How can a binder cover greasy side chains when charged ones lie right beside them? That is the problem on the flagellar protein FliS, where a helical surface mixes leucines, valine and isoleucine with acidic residues that are costly to bury without a partner. The binder is a nanobody. Every structure and binding effect here is computed, and none has been measured.

The target sequence is: MSSSNNPENFRPRTAGGSQQYVDSSIRMASPARLRLMLTERAVEVATTLSRLWRSGEKLGPNEHSLSLLELIGELLNGISGSQDPEEKKLCSQVSDLYVFLSKHLLIAEDTSNADYIDEIQIVLAIEAETWRAVCAQELTSRQSAVSPPHATPSAATSGGLNFSA

The starting nanobody is: EVQVVESGGGLVQPGGSLRLSCAASGFTFSTDLLVLGWYRQAPGNQHERVAIITRVGVTYYPDSVKGRFTISRDNAKNTGYLQMNSLKSEDTAVYYCAASLKEKRGYLYWGQGTQVTVSS

A model of the two together, with the target as the first chain:
């Protein structure tokens, strides 16, 4: 008998902010914002899993360890390559980190090793801090660019980092 | 309706090989699959996970089968595989395929199982 405990109905409530900011944040989260949301959820799931295993509950693979594996996999799948050799090298290093986290989790499931889960949680928490900083910079840039009063530039449709969720 | 169906089980002598298949319907590997796994259960025992492959190709095997079993998938055929080599009598079990999908996180869709019997 499996029990599913994975609600996909999370919707952040936004207080009324500036129109140009609020609408973009809610419906069309930036790649960085989406990645932050996934990473924060992964930290939360890892924290829950470690607590359960330390208390002797839900030992072995369970819905939380499966969710964590799924989230790490989504973060890994969202890493995209670049033609630039330096960016390509950085993407490979980040991919190797998430491959390692996936394997570390799978090993941990064999023995319900909560110490390994705590290690995963620490790495993910550091990643979340990085993405919070990126998201904060994006917000500052959007606010600075809110009113170019007389310019009608042709829109560049995309650019910047090639991370996706 | 989401389903996975195992096939390829049977009777084999020790040292032999079998390849199990896990055919998916109601979803596609390339767009929907997050994790594919193979599990086995011998009479009187709990389920044992014998292979995992993630969406991005990360694999894991417990020591009991490492080096003998290989999980793979073919997105074009919407089918996963478990290649089992150097089979031993202790590998006798019902083998199950299980899939995790994007639309229902934290949940495994299980197949009906296929019997593998290793005996001389």
């Amino acid at each position: 008998m499996s029990s599913s405990n994975n609600p996909e109905n999370f919707r952040p409530r936004t207080a009324g902010g500036s129109q140009q900011y609020v609408d973009s944040s809610i419906r069309m989260a930036s790649p960085a914002r989406l990645r932050l949301m996934l990473t924060e959820r992964a930290v939360e799931v890892a924290t829950t899993l470690s607590r359960l295993w330390r208390s002797g509950e839900k030992l072995g693979p369970n819905e939380h360890s499966l969710s964590l594996l799924e989230l790490i996999g989504e973060l890994l799948n969202g890493i995209s390559g670049s033609q630039d050799p330096e960016e390509k090298k950085l993407c490979s290093q980040v991919s190797d980190l998430y491959v390692f986290l996936s394997k570390h989790l799978l090993i941990a499931e064999d023995t319900s090793n909560a110490d390994y889960i705590d290690e995963i949680q620490i790495v993910l928490a550091i990643e979340a801090e990085t993405w919070r900083a990126v998201c904060a910079q994006e917000l500052t840039s959007r606010q600075s660019a809110v009113s170019p009063p007389h310019a009608t530039p042709s829109a560049a449709t995309s650019g910047g980092l090639n991370f996706s969720a | 309706e989401v389903q996975v169906v195992e096939s390829g089980g049977g009777l084999v002598q020790p040292g032999g090989s079998l390849r199990l298949s896990c055919a998916a319907s109601g979803f596609t590997f390339s767009t929907d699959l997050l994790v594919l796994g193979w599990y086995r259960q011998a009479p009187g025992n709990q389920h044992e996970r014998v292979a995992i492959i993630t969406r991005v190709g990360v694999t894991y095997y417990p020591d009991s089968v490492k080096g003998r079993f290989t999980i793979s998938r073919d997105n074009a055929k919407n089918t996963g595989y478990l290649q089992m080599n150097s089979l031993k009598s202790e590998d006798t079990a019902v083998y199950y395929c299980a899939a995790s999908l994007k639309e229902k996180r934290g949940y495994l869709y299980w197949g009906q199982g296929t019997q593998v019997t290793v005996s001389s």

Numbering runs sequentially along each chain, without an antibody scheme. Initially, the binder's CDR1 rests on target Leu66, Leu69 and Glu70, while CDR2 spans a patch that includes Asn77, Val99 and Leu106. CDR3 meets target Leu66, Glu70 and Glu74, and framework Arg49 pairs with target Glu109 and Asp110. Each mutant is compared with the template, meaning the best design so far.

Does V58Y+G106N affect how the nanobody binds FliS? It seems to: predicted binding weakens sharply. In the template, binder Val58 lies against target Val99, Ser102 and Lys103, and the backbone of binder Gly106 hydrogen-bonds to target Glu70. The mutant cannot be placed reliably. Both changes add bulk, but neither can be blamed individually.

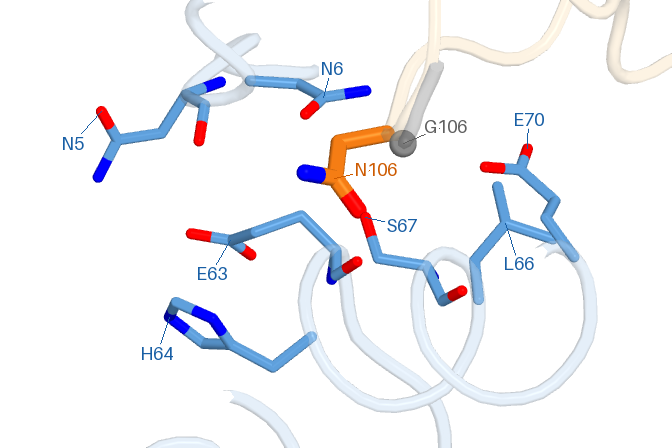
G106N is overlaid on the template's pose near target Leu66, Ser67 and Glu70, with the old residue gray, the new one orange and the target blue. These views use one predicted model apiece and draw its polar contacts as dashes; some don't hold up in repeat predictions, and the text doesn't count them.

Is binding stronger or weaker with R55E? Neither; it is predicted to be about equal, and the template stays. In CDR2, Glu55 touches target Asn77 as the arginine does and adds a hydrogen bond to it. An exposed hydrogen bond competes with water, which may be why it gains so little.

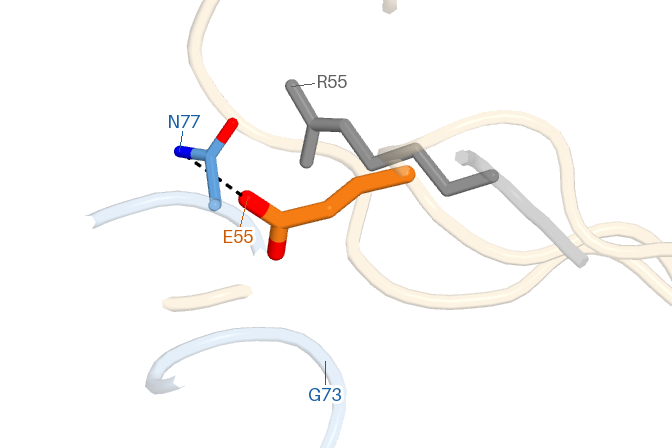
R55E is shown beside target Gly73 and Asn77.

How, does G106R change binding? It badly erodes predicted binding. No dependable pose emerges once arginine replaces the CDR3 glycine whose backbone bonds to target Glu70. Glycine may be needed for its small size or for the backbone shapes it allows.

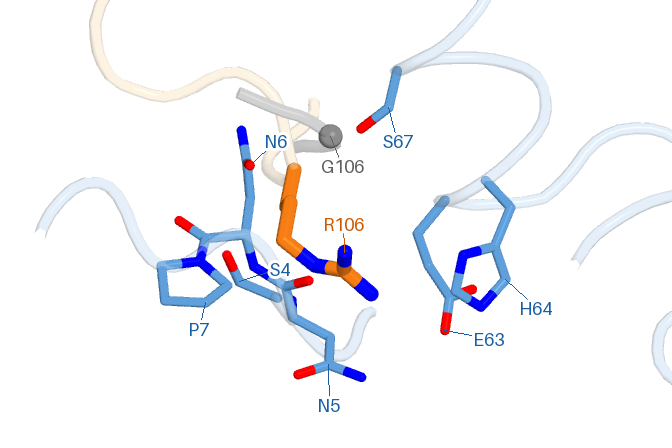
G106R is overlaid on the template's pose near target Glu63, His64 and Ser67.

Does R105W+Y107K make a difference? Apparently so: computed binding falls steeply. The pair removes the salt bridge from binder Arg105 to target Glu74 and replaces binder Tyr107, which only grazes target Leu66 and Glu70. With no trustworthy pose for the mutant, the effects of these CDR3 changes remain unresolved.

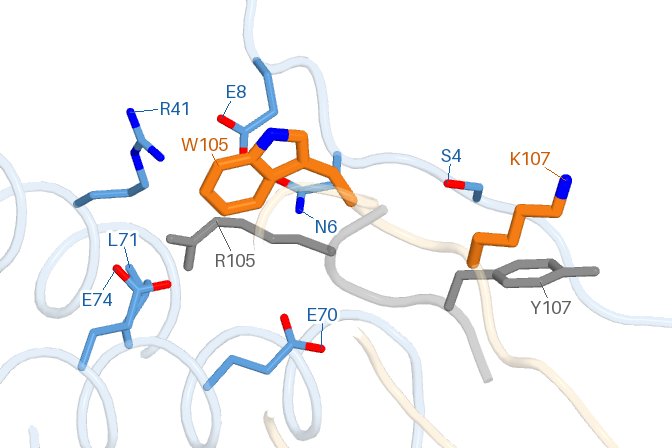
R105W+Y107K is overlaid on the template's pose near target Arg41, Glu70, Leu71 and Glu74.

Which word fits binding after T54I, stronger or weaker? Stronger, by prediction, and this mutant becomes the template. Both side chains at this CDR2 position lean on target Leu69, but isoleucine offers more hydrocarbon and no hydroxyl, which plausibly suits a leucine neighbour better. The gain comes even though binder Tyr60 stops packing against target Asp110.

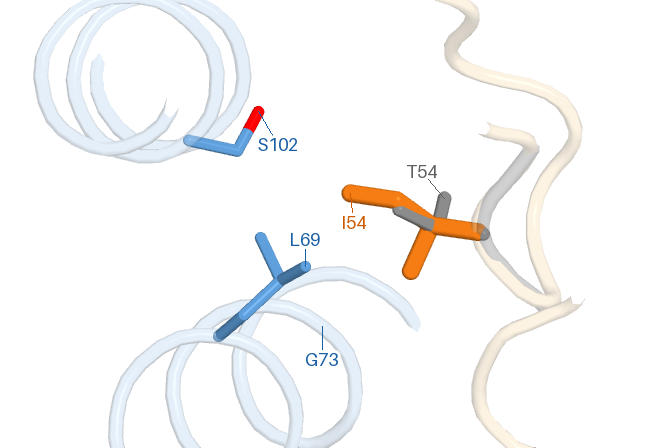
T54I is shown near target Leu69, Gly73 and Ser102, with the old binder overlaid on the new pose.

What does R55E+V56G do to binding? It greatly boosts predicted binding, and both changes join the template. The nanobody shifts, and binder Glu55 settles against target Gly73 and Asn77, whereas Arg55 only brushes Asn77. Binder Gly56 gives up most of the valine's contact with target Leu76 and Asn77, and binder Arg105 stops resting on target Glu70. Since R55E alone makes little difference in the starting design, glycine may help the loop reseat, but V56G is not tested alone.

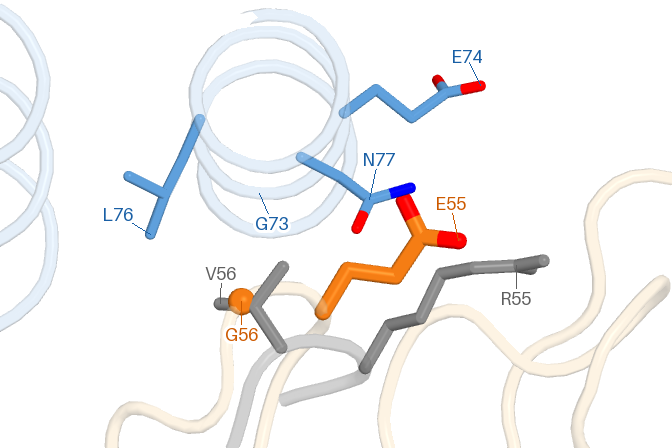
R55E+V56G is shown with target Gly73, Glu74, Leu76 and Asn77.

Does G56F alter binding? It seems to: modelled binding is much weaker. Binder Phe56 packs against target Leu76, which glycine hardly reaches, so the added contact does not explain the loss. The loop may need compactness or flexibility here more than hydrophobic surface.

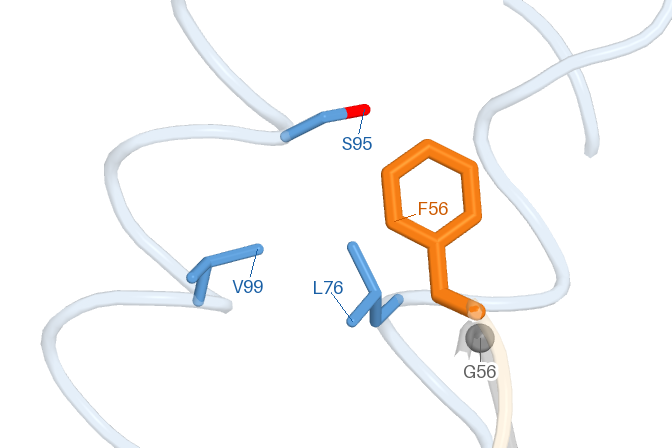
G56F is shown near target Leu76, Ser95 and Val99.

Is the L108W mutant stronger or weaker? It is predicted to be far weaker. In the template, Leu108 of CDR3 nestles against target Phe10 and Leu66, while the mutant has no convincing bound arrangement. Tryptophan is also hydrophobic, so its size and shape are the likelier trouble.

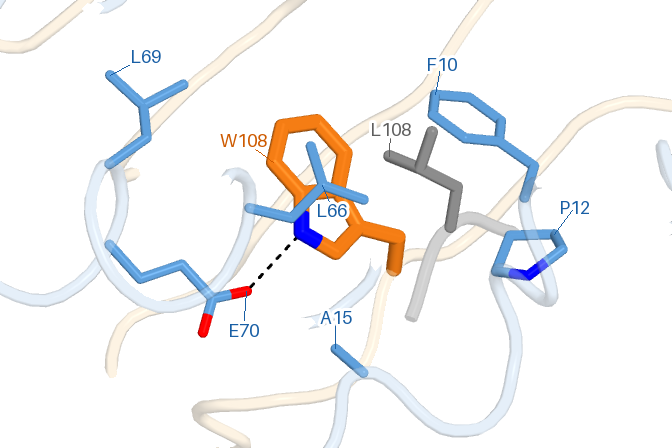
L108W is shown among target Phe10, Leu66, Leu69 and Glu70.

How does T59E change binding? It improves predicted binding and is carried forward. Old and new side chains at this CDR2 position both scarcely reach target Lys103. The pose moves, with binder Glu55 gaining a hydrogen bond to target Asn77 and binder Tyr60 losing one to target Asp110. Longer-range attraction to the lysine is possible, but the contacts give no clear explanation.

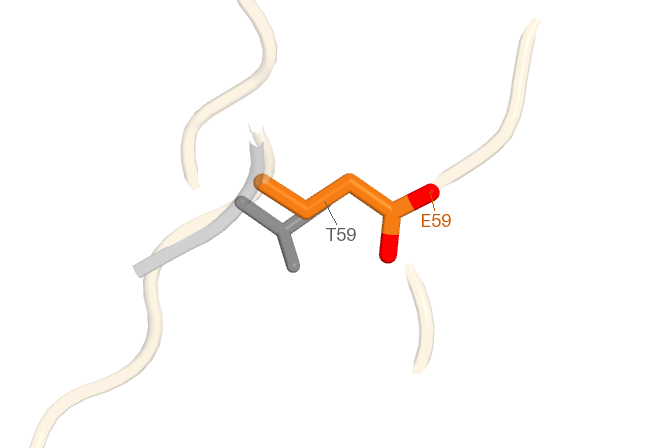
T59E is shown with no target residue near enough to draw.

Does E55H have any effect? It appears to: predicted binding weakens. Binder His55 keeps the hydrogen bond to target Asn77, but in a shifted pose it rests on target Glu74 instead of Gly73. Removing a negative charge beside Glu74 might be expected to help, so the result suggests that fit matters more here than that repulsion.

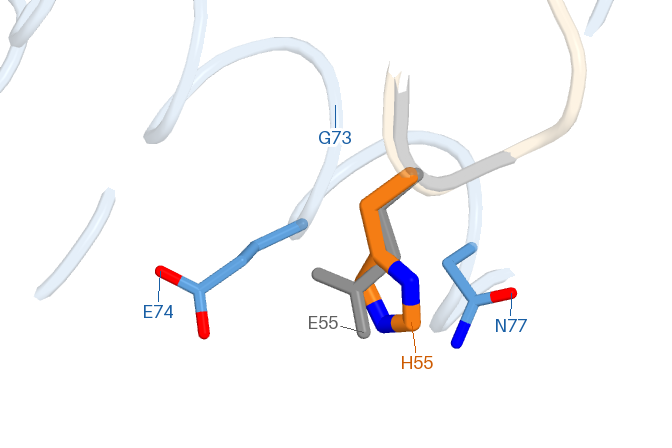
E55H is shown beside target Gly73, Glu74 and Asn77, with the old binder overlaid on the new pose.

Stronger or weaker with G106L? Much weaker, in the prediction. The template's backbone bond from Gly106 to target Glu70 gives way to a complex with no reliable pose. Leucine thus fares like arginine and the asparagine-containing pair, suggesting that this CDR3 position tolerates side chains poorly whatever their chemistry.

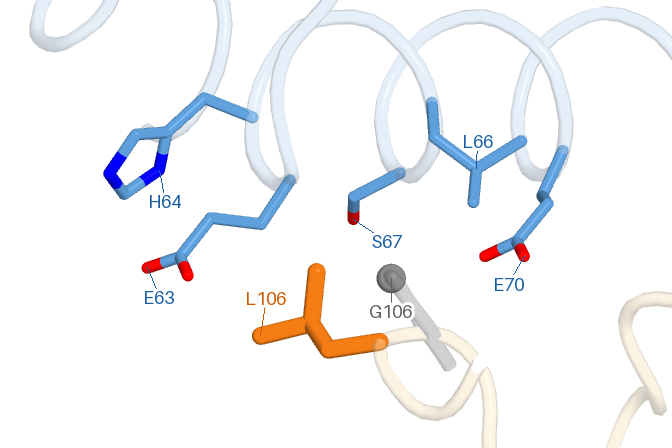
G106L is overlaid on the template's pose near target Glu63, Leu66, Ser67 and Glu70.

What happens to binding with V58R? It is expected to erode severely. Binder Val58 sits against target Val99 and Lys103, whereas arginine finds no lasting partner. As the nanobody moves, its Ile52 leaves target Leu106, and its Glu55 loses both the Gly73 contact and the Asn77 hydrogen bond. A long, positive side chain probably fits poorly beside a valine and a lysine.

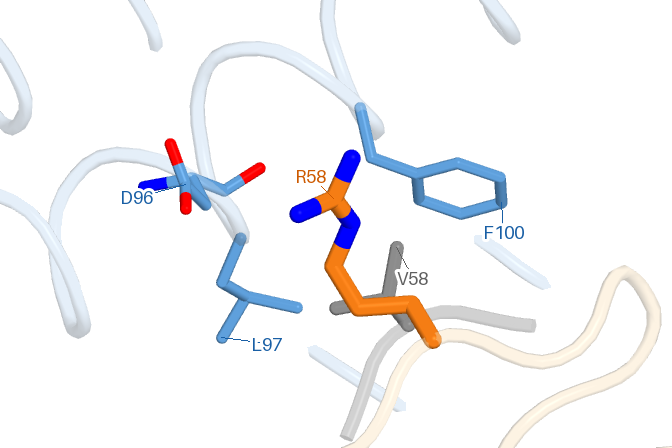
V58R is shown near target Asp96, Leu97 and Phe100, with the old binder overlaid on the new pose.

Does E55K+G56V influence binding? It seems to: computed binding drops a long way. Binder Lys55 still touches target Asn77 but lacks the glutamate's hydrogen bond and Gly73 contact, and binder Val56 holds no steady contact. A regained salt bridge from binder Arg49 to target Asp110 does not compensate. Either change could be responsible.

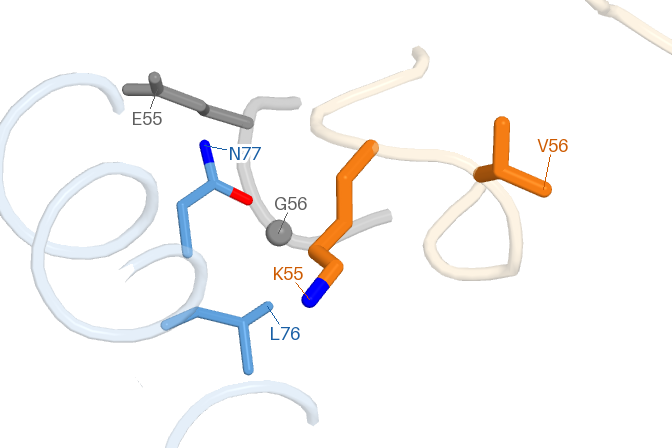
E55K+G56V is shown near target Leu76 and Asn77, with the old binder overlaid on the new pose.

Does V35M+I54M come out stronger or weaker? Weaker, as modelled. In CDR1, Met35 keeps the valine's contact with target Leu66 but loses Leu69. Binder Met54 keeps target Leu69 and trades Gly73 for Ser102. The shifted pose restores some contacts, including bonds to target Asp110, but parts binder Ile52 from target Leu106 and binder Glu55 from Gly73. Branched side chains may hold this patch better than flexible methionines, though neither change is isolated.

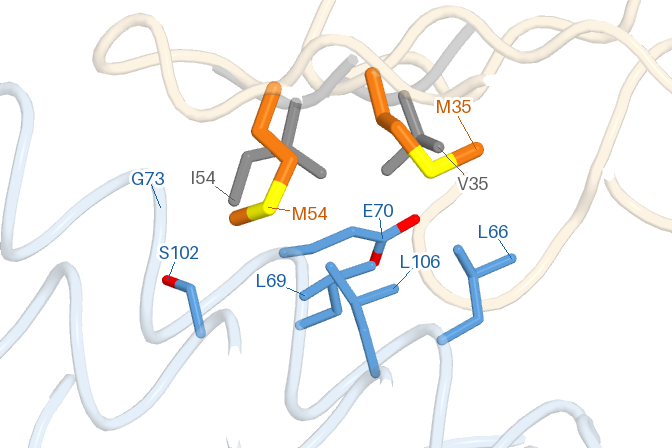
V35M+I54M is shown with target Leu66, Leu69, Gly73, Ser102 and Leu106.

Briefly, how does L34R+R105W change binding? It lowers predicted binding, so the template stands. In CDR1, Arg34 touches target Glu70 as the leucine does and takes over the Glu74 salt bridge from binder Arg105. Binder Trp105 spreads across target Leu38, Glu70, Leu71 and Glu74. The pose shifts and bonds to target Asp110 return, but binder Val35 leaves target Leu66, and binder Glu55 loses its Gly73 contact and Asn77 hydrogen bond. Those losses may outweigh the gains.

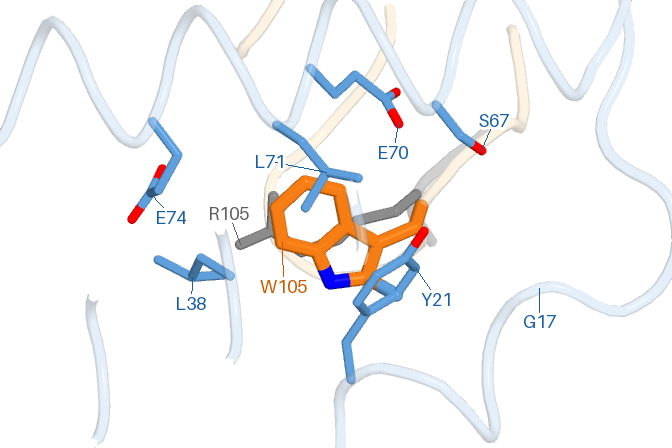
R105W is shown near target Leu38, Glu70, Leu71 and Glu74, with the old binder overlaid on the new pose.

Which design is best overall? It carries T54I+R55E+V56G+T59E, all in CDR2. It has a confidently modelled interface and is predicted to bind far better than the start.

Its sequence is: EVQVVESGGGLVQPGGSLRLSCAASGFTFSTDLLVLGWYRQAPGNQHERVAIIIEGGVEYYPDSVKGRFTISRDNAKNTGYLQMNSLKSEDTAVYYCAASLKEKRGYLYWGQGTQVTVSS

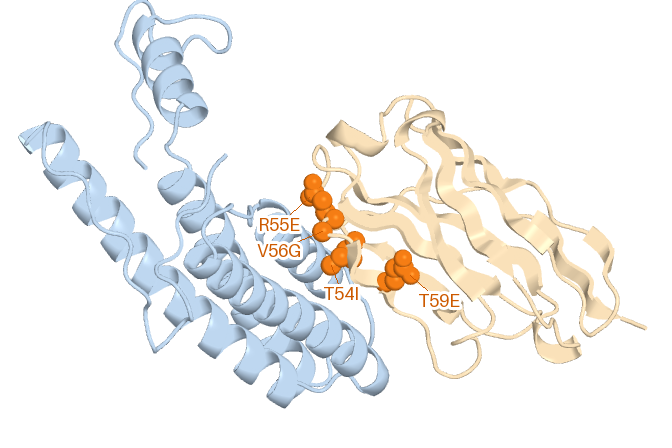
The final complex shows the target in pale blue and the binder in pale orange, with side chains that differ from the start as orange spheres.

What, then, does FliS want from a binder? The predictions favor branched hydrophobic side chains over its nonpolar patches: binder Val35, Ile54 and Leu108 around target Leu66 and Leu69, Ile52 on target Leu106, and Val58 on target Val99. Binder Tyr60 adds a ring over target Leu106 and Ile107. The target's acids find polar partners, with Glu70 bonding to binder Ser100 and the Gly106 backbone, Glu74 to binder Arg105, and Glu109 to binder Arg49. In CDR2, the favored combination is Glu55 against target Gly73 and Asn77, glycine at 56, and glutamate at the peripheral position 59.

The predictions disfavor replacing binder Gly106, adding bulk at 56, 58 or 108, and placing methionines at both 35 and 54. Both pairs that replace Arg105 with tryptophan also lose ground. New contacts alone are a poor guide, since several mutants gain them while loosening the fit elsewhere.